The target is a bacterial DUF2795 domain-containing protein. Its site combines a largely hydrophobic helical surface with a polar rim and neighboring loops.

Target sequence: MSDELLDQAMLFEVVENQLADNYPKQVTETLMRLRMTGHSREEAIELIACALAPEMIDVIEHQQSFNLDRYAGHLAQLPETPWLTDEE

Starting antibody Fv: VH: EVQLVESGGGLVQPGGSLRLSCVASGLTFEGKAISWVRQAPGKGLEWVSAIIPEIILIYYSDSVKGRFTISRDSSMNTLYLQMDSLRVEDTAVYFCARSPITSRGRVFFLADLFDYWGQGTLVTVSS VL: QSVVTQPPSVSAAPGQKVTISCSGGSFIGGDNYVSWYQQLPGTAPKLLIYDNNKRPSGIPDRFSGSKSGTSATLDITGLQTGDEADYYCGTGDSSRNSAVFGGGTKLTVL

Folding the sequences together gives this model.
């Protein structure tokens, strides 16, 4: 059963909007880094979406503010995604 | 104390452009959705567009898709509605309005209710 | 051409009760929450009722809302001349990530 509250297409749209807005700047920087280290644009967007998901859950589901420091920290770890454990 | 203030309305010819602003004071856009809602003279309320400013998640009504662009500034206290290719039927008072984001089961809602409204700004599209 | 239907007008005398309906199939039915707005002449809408039947602070209890099936109602008791306004119901449309308003009801207090 998929998680329909926060689907993949919505995450990709938000990443593209962040890139178009050039904010947070770390998104553009991370895209450039992932592309330069061998990822396609599509793969890089998927990885950035993994970093974005906790923030979108907080804003949409928990009515909490976006946490830029946490997002930037997750972006810096890509392509590693240690926060995506399946324990919780 | 809590206010949303729209500005930028005016008279414009069909095919022209206008940019509306919505400025918040005494309230925050953090964790909220903000919509533009319009009301043609003598008519009812029509939802136009919404943004969740923190994540730049944006939706448009079919009547304005491709012609209107909603955006925000980096300070998170000002929203814009860029209106291009204006038509006579876009004539209306334009309100900005804030909504909590709610989720129920598998879906979320960004416009279940509008708890704060601005005073509106009049856009007239006429030759 | 709203998919959410309200009567175009209602009227009653001061002190009386009025009921305004809001009907809309899937938009009102199910798990959708209904809100109601009062728009006094020349002013912005004001939230009267949210989550079907809850009042924000400052709204008197002579305004009440309910929802059953595919219909919602706003009841106003003890009518006052200051209640003359347009009244709108509204709901979120999760399939288009948008909002839908009823066509509005003009209340006249005789």
């Amino acid at each position: 059963m998929s998680d329909e509250l926060l689907d993949q297409a919505m995450l990709f749209e938000v990443v593209e909007n962040q890139l178009a807005d050039n904010y947070p700047k770390q998104v553009t920087e991370t895209l450039m880094r992932l592309r330069m280290t061998g990822h396609s644009r599509e793969e890089a967007i998927e990885l950035i979406a993994c970093a974005l998901a906790p923030e979108m859950i907080d804003v949409i589901e928990h009515q909490q503010s976006f946490n830029l420091d946490r997002y930037a920290g997750h972006l810096a770890q890509l392509p590693e995604t240690p926060w995506l454990t399946d324990e919780e | 104390e809590v206010q949303l203030v729209e500005s930028g309305g005016g008279l414009v010819q069909p095919g022209g452009s206008l940019r509306l602003s919505c400025v918040a004071s005494g309230l925050t856009f953090e964790g909220k959705a903000i919509s533009w809602v319009r009301q043609a003279p003598g008519k009812g309320l029509e939802w136009v567009s919404a943004i969740i400013p923190e994540i730049i998640l944006i939706y448009y009504s079919d009547s304005v898709k491709g012609r209107f662009t909603i955006s925000r500034d980096s300070s998170m206290n000002t929203l814009y509605l860029q209106m291009d290719s204006l038509r006579v039927e876009d004539t209306a008072v334009y309100f900005c309005a804030r909504s909590p984001i709610t989720s129920r089961g598998r879906v979320f809602f960004l416009a279940d209710l509008f708890d704060y409204w601005g005073q509106g700004t009049l856009v007239t599209v006429s030759s | 051409q709203s998919v959410v239907t309200q009567p175009p007008s209602v009227s009653a005398a001061p002190g009386q009760k009025v009921t305004i309906s809001c009907s809309g199939g899937s938009f009102i039915g199910g798990d959708n929450y209904v809100s109601w707005y009062q728009q006094l002449p020349g002013t912005a809408p004001k939230l009267l009722i949210y989550d079907n039947n809850k009042r924000p602070s400052g709204i008197p209890d002579r305004f009440s809302g309910s929802k059953s099936g595919t219909s919602a109602t706003l009841d106003i008791t003890g009518l006052q001349t200051g209640d003359e306004a347009d009244y709108y119901c509204g709901t979120g449309d999760s399939s288009r990530n948008s909002a839908v308003f009823g066509g509005g009801t003009k209340l006249t207090v005789l």

All structures and shifts in binding described here were computed, and none was checked by experiment. Binder residues carry H: or L: for the heavy or light chain and are numbered sequentially along each, while target residues have no prefix.

The starting interface belonged to the heavy chain. In CDR-H2, H:I55 lay against M56, V59, I60 and F66, and H:L57 against M10 and V14. CDR-H3 reached L5, I60 and Q63, and framework residue H:R72 formed a salt bridge with D21.

The first variant was H:I101H + H:T102D in CDR-H3. H:I101 had rested on I60 and hydrogen-bonded through its backbone to Q63, which H:T102 grazed. The pair was predicted to impair binding severely. No reliable pose emerged, though polar groups may be poorly suited to the surroundings of I60.

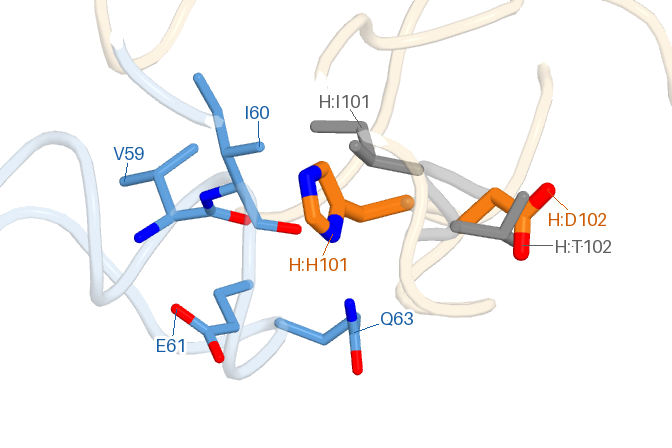
H:I101H + H:T102D overlaid on the earlier pose near V59, I60, E61 and Q63, with old side chains gray, new ones orange and target residues blue. Only one of the repeated predictions is pictured each time, with dashes for its possible hydrogen bonds; the text goes by what most predictions agree on, which may be fewer bonds.

H:G105S replaced a CDR-H3 glycine that only brushed L5. It was predicted to be neutral and was not kept. The serine found no lasting contact, which probably explains the lack of effect.

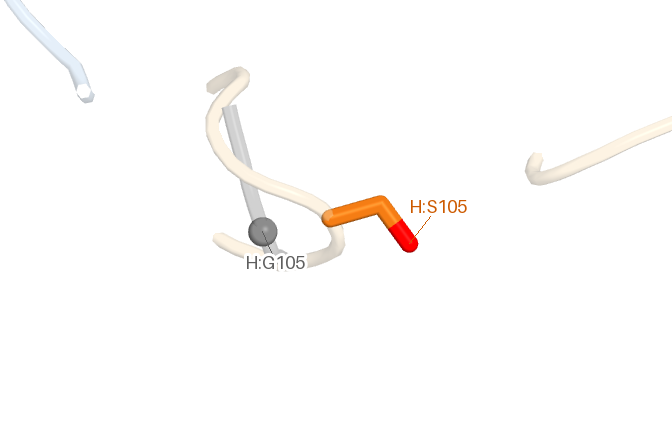
H:G105S, with no target residue near enough to draw.

Next came H:E30D + H:I56S + H:I58T + H:I101F. H:E30 in CDR-H1 had hydrogen-bonded to S65, H:I56 lay against N17, Q18 and D21, H:I58 grazed E13, and H:I101 touched I60. The set was predicted to be strongly deleterious. Without a dependable pose, no single mutation could be blamed.

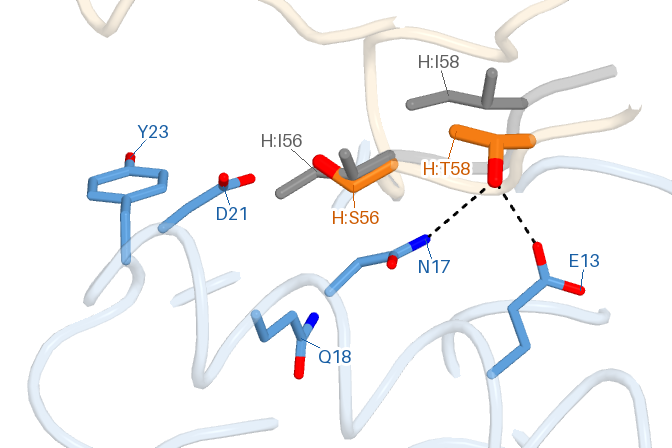
H:I56S + H:I58T near E13, N17, Q18, D21 and Y23.

H:E54L + H:V107Y changed a glutamate that touched S65 and hydrogen-bonded to the F66 backbone, plus a valine that skimmed L5. This was predicted to impair binding. The binder adopted a different pose, with H:L54 on L84 and H:Y107 lacking a stable partner. Leucine's side chain cannot make that hydrogen bond, which may have helped set the orientation.

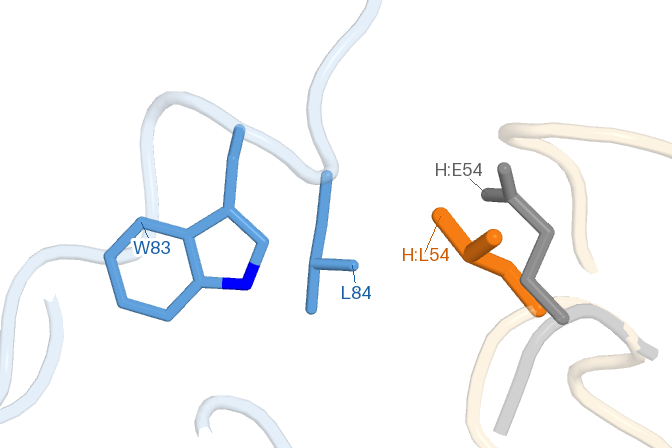
H:E54L near W83 and L84, with the old binder overlaid on the new pose.

H:I55H + H:I56L + H:I101G + H:F108I altered the residues on the M56 patch, the N17 rim and I60, along with a phenylalanine spanning L5, M10 and I60. A large loss of binding was predicted. The binder could not be placed with confidence, plausibly because so much hydrophobic surface was removed at once.

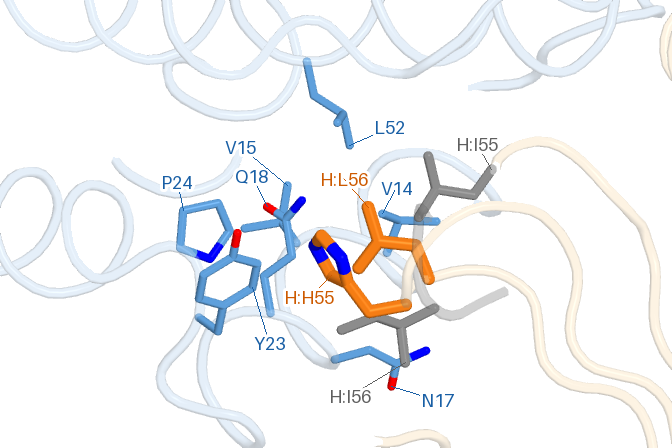
H:I55H + H:I56L overlaid on the earlier pose near V14, N17, Q18 and L52.

H:I56L was then tried alone, where isoleucine had touched N17, Q18 and D21 and made a backbone hydrogen bond to N17. It was predicted to improve binding, giving a new best design so far. Leucine kept those contacts, although H:I101 lost its bond to Q63. The contacts do not explain the gain, but branching farther from the backbone may fit this rim better.

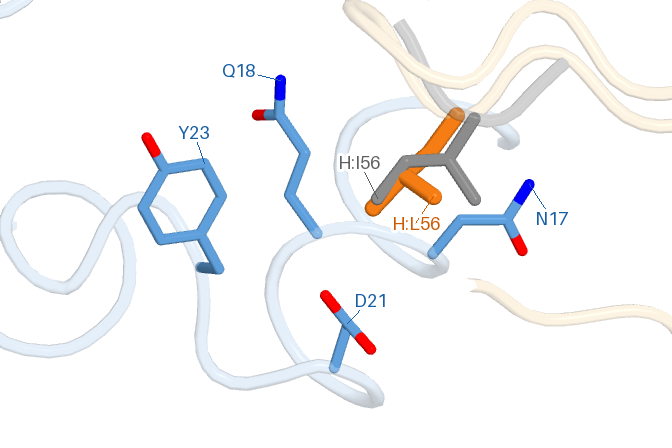
H:I56L beside N17, Q18, D21 and Y23.

On that background came H:E54D + H:L56V + H:I101L + H:R106G. The old residues had respectively bonded to F66, covered the N17 rim, touched I60, and brushed D3 and L5. The combination was predicted to be highly deleterious. H:L101 reached V59 and regained the Q63 bond, but H:D54 lost the F66 bond and H:V56 lost Q18 and D21. The shorter CDR-H2 side chains probably lacked reach.

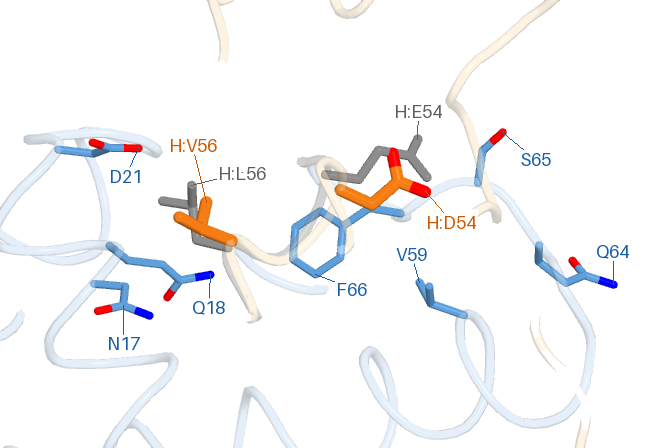
H:E54D + H:L56V with N17, Q18, D21, V59 and F66.

H:I55L + H:S103A + H:R106Q changed the isoleucine on the hydrophobic patch, a serine loosely touching L5, I60, E61 and Q63, and the arginine near D3 and L5. Predicted to be beneficial, it became the best design so far. H:L55 added V14, H:A103 settled against L5 and E61, and H:Q106 stayed peripheral. Elsewhere, H:L57 gained E13 and the H:I101 bond to Q63 returned, while H:L56 lost Q18. Closer nonpolar packing was a plausible cause.

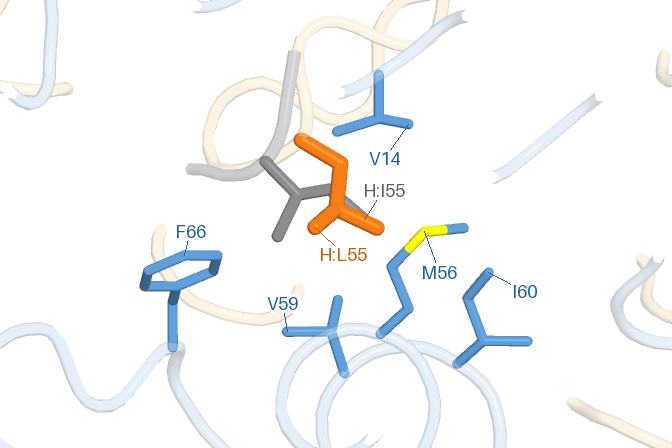
H:I55L among V14, M56, V59, I60 and F66.

H:L56Q put an amide where leucine lay against N17 and D21. The swap was predicted to impair binding. Glutamine kept the backbone bond to N17 and gained a hydrogen bond to D21, but no longer packed against N17. The new bond perhaps failed to repay the lost packing and the cost of shedding water.

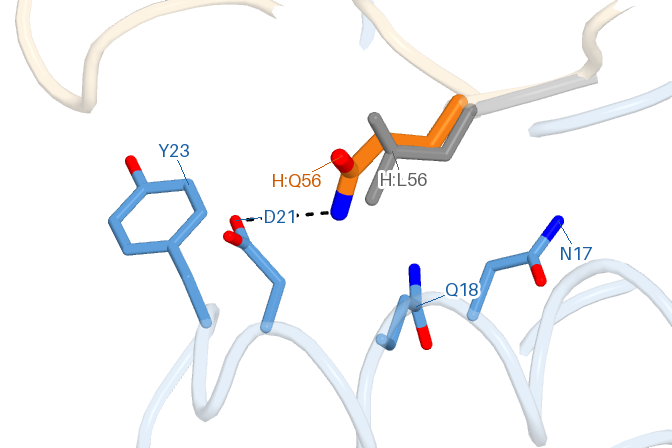
H:L56Q beside N17, Q18, D21 and Y23.

H:I34M + H:L55I + H:L56N + H:Q106R involved a noncontacting CDR-H1 residue, the leucines on the patch and rim, and a glutamine skimming the target's N-terminus. The variant was predicted to be deleterious. H:M34 stayed off the target and H:R106 met D3, while H:I55 lost V14 and V59 and H:N56 lost D21. Thinner CDR-H2 packing may have been responsible.

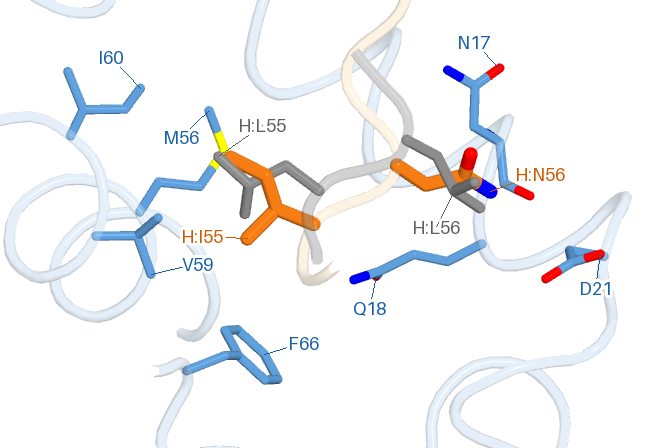
H:L55I + H:L56N with N17, D21, M56, V59, I60 and F66.

In H:L56Y + H:I58A + H:I101L + H:Q106Y, the replaced residues had respectively covered N17 and D21, grazed E13, engaged I60 and Q63, and brushed the N-terminus. Together the mutations were predicted to impair binding greatly. H:L101 added V59 and H:Y106 lay on E4, but H:Y56 lost D21 and H:A58 had no stable contact. Tyrosine may be too bulky for the rim, though its effect was not isolated.

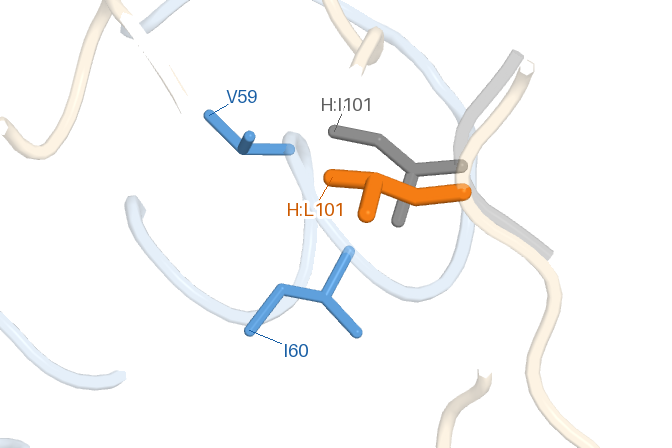
H:I101L next to V59 and I60.

H:V107F enlarged a CDR-H3 residue that scarcely met L5. The predicted effect was strongly deleterious. Phenylalanine made no persistent contact, so the contacts explain little, but an aromatic ring here might disturb the loop's shape.

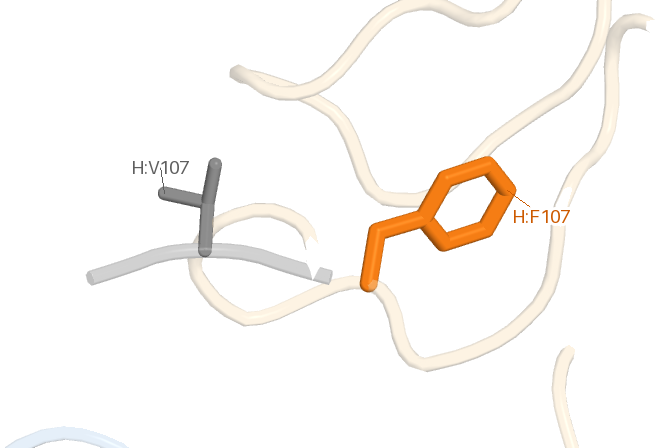
H:V107F, with the old binder overlaid on the new pose and no target residue close enough to show.

H:I101V trimmed a methylene from the residue that lay on I60 and bonded to Q63. Binding was predicted to suffer. Valine retained I60 but lost the backbone bond, while H:E30 and H:E54 gained contacts. Since H:I56L had lost that bond without a net penalty, reduced hydrophobic bulk seems the likelier cause.

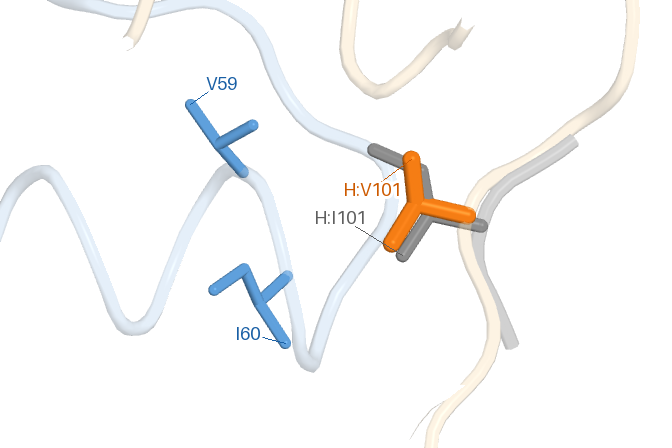
H:I101V next to V59 and I60.

H:L57H replaced the leucine lying across M10, E13 and V14. This single mutation was predicted to impair binding sharply. No trustworthy pose remained, suggesting that the nonpolar M10 and V14 surface accepts a polar ring poorly.

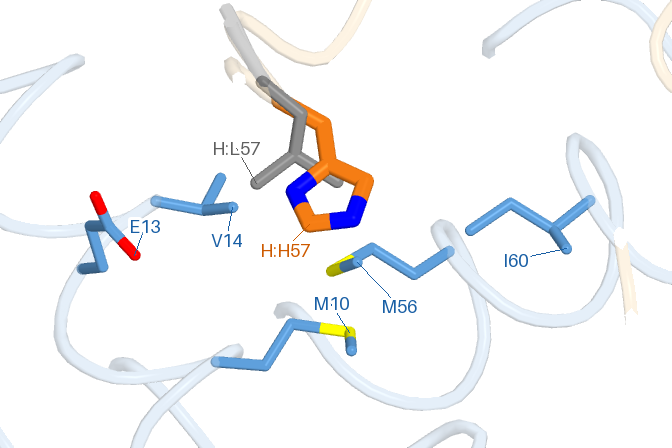
H:L57H with M10, E13, V14, M56 and I60.

H:Q106R restored arginine where glutamine had lightly touched S2 through L5. It was predicted to be neutral, and the best design so far stood. Arginine also merely brushed the target, apparently gaining little from the acidic D3 and E4.

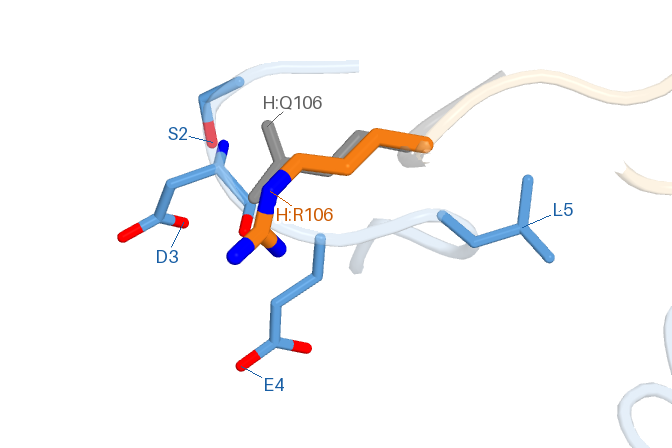
H:Q106R near S2, D3, E4 and L5.

H:I52W + H:L55I + H:T102S + H:V107L changed the leucine on the hydrophobic patch and three lightly engaged residues: H:I52 near V59, H:T102 near I60 and Q63, and H:V107 near L5. The set was predicted to improve binding and was carried forward. Tryptophan covered M56, V59 and I60, while H:I55 gave up V59 and I60 and gained a backbone bond to Q18. H:S102 hydrogen-bonded to Q63 as H:I101 lost its own bond there, H:L107 still grazed L5, and framework H:M76 met Y23. Fuller coverage of the patch and the new bonds could both have contributed.

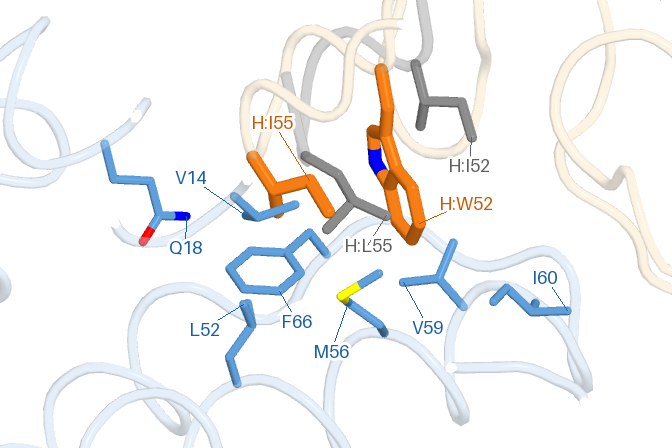
H:I52W + H:L55I among V14, Q18, M56, V59, I60 and F66.

H:E54D + H:I55F + H:L57I altered the glutamate bonded to F66, the isoleucine on V14, M56 and F66, and the leucine on M10 and V14. It was predicted to be severely deleterious. The pose shifted, H:D54 left F66 for V59, the backbone of H:F55 bonded to N17 instead of Q18, and H:I57 added E13. A shorter acid beside a bulkier ring may have displaced the loop.

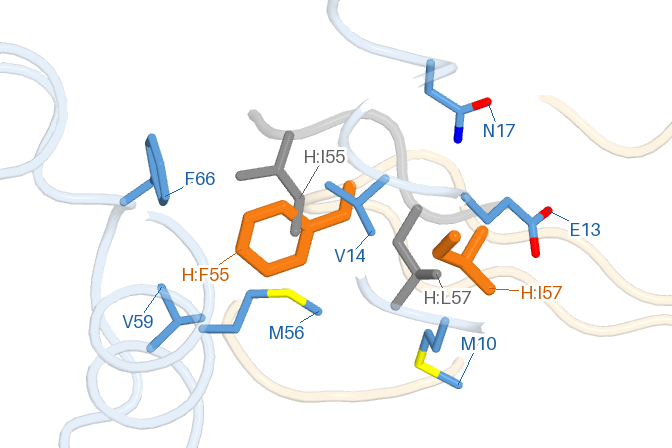
H:I55F + H:L57I with M10, V14, N17, M56 and F66.

H:Q106R + H:A111V changed two CDR-H3 residues that had no stable target contact at this stage. The pair was predicted to be beneficial and was kept. H:R106 only brushed E4 and H:V111 stayed off the target, leaving the gain unexplained by contacts. Since arginine alone had been predicted neutral on an earlier background, valine may have helped by supporting the loop.

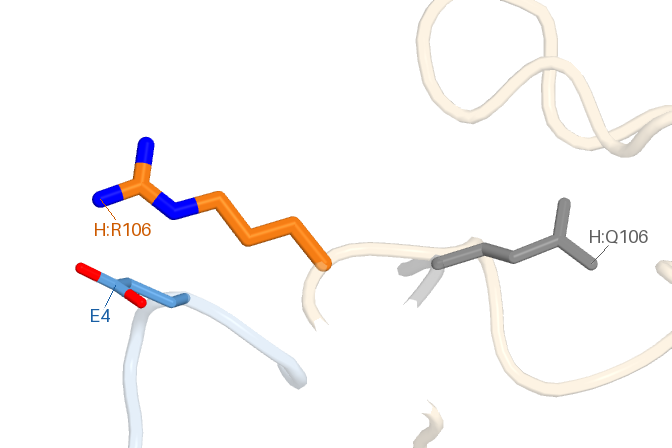
H:Q106R near E4.

That variant was the best overall, with predicted binding far better than the start. Its net changes were H:I52W + H:I56L + H:T102S + H:S103A + H:V107L + H:A111V.

Final design: VH: EVQLVESGGGLVQPGGSLRLSCVASGLTFEGKAISWVRQAPGKGLEWVSAIWPEILLIYYSDSVKGRFTISRDSSMNTLYLQMDSLRVEDTAVYFCARSPISARGRLFFLVDLFDYWGQGTLVTVSS VL: QSVVTQPPSVSAAPGQKVTISCSGGSFIGGDNYVSWYQQLPGTAPKLLIYDNNKRPSGIPDRFSGSKSGTSATLDITGLQTGDEADYYCGTGDSSRNSAVFGGGTKLTVL

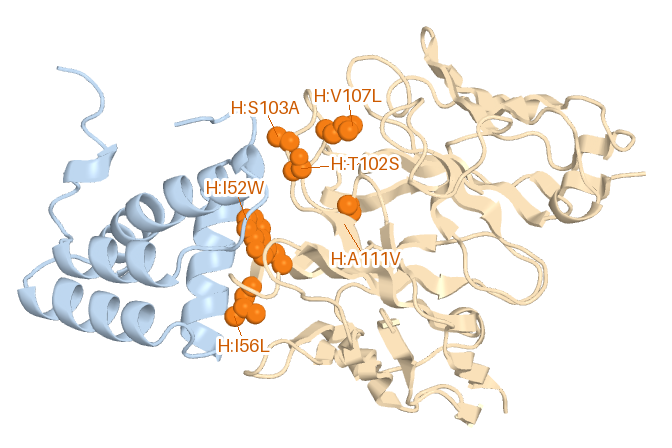
The final complex, with the target pale blue, the binder pale orange and side chains that differ from the start as orange spheres.

For this target, the predictions favored a hydrophobic CDR-H2 with closely matched shapes: H:W52 over M56, V59 and I60, isoleucine or leucine at H:55 against V14, M56 and F66, H:L56 along N17 and D21, and H:L57 on M10 and V14. CDR-H3 completed the cover with H:I101 on V59 and I60, the small H:A103 against L5 and backbone-bonded to I60, and H:F109 on L6, M10 and I60. Polar side chains sat at the edges, where H:E54 reached the F66 backbone, H:S102 bonded to Q63 and H:R72 paired with D21.

Single mutations gave the clearest predicted warnings, against glutamine at H:56, histidine at H:57, valine at H:101 and phenylalanine at H:107. Replacing H:E54 or putting a ring at H:55 was also disfavored, though only in combinations, while the lone changes tried at H:105 and H:106 made little predicted difference.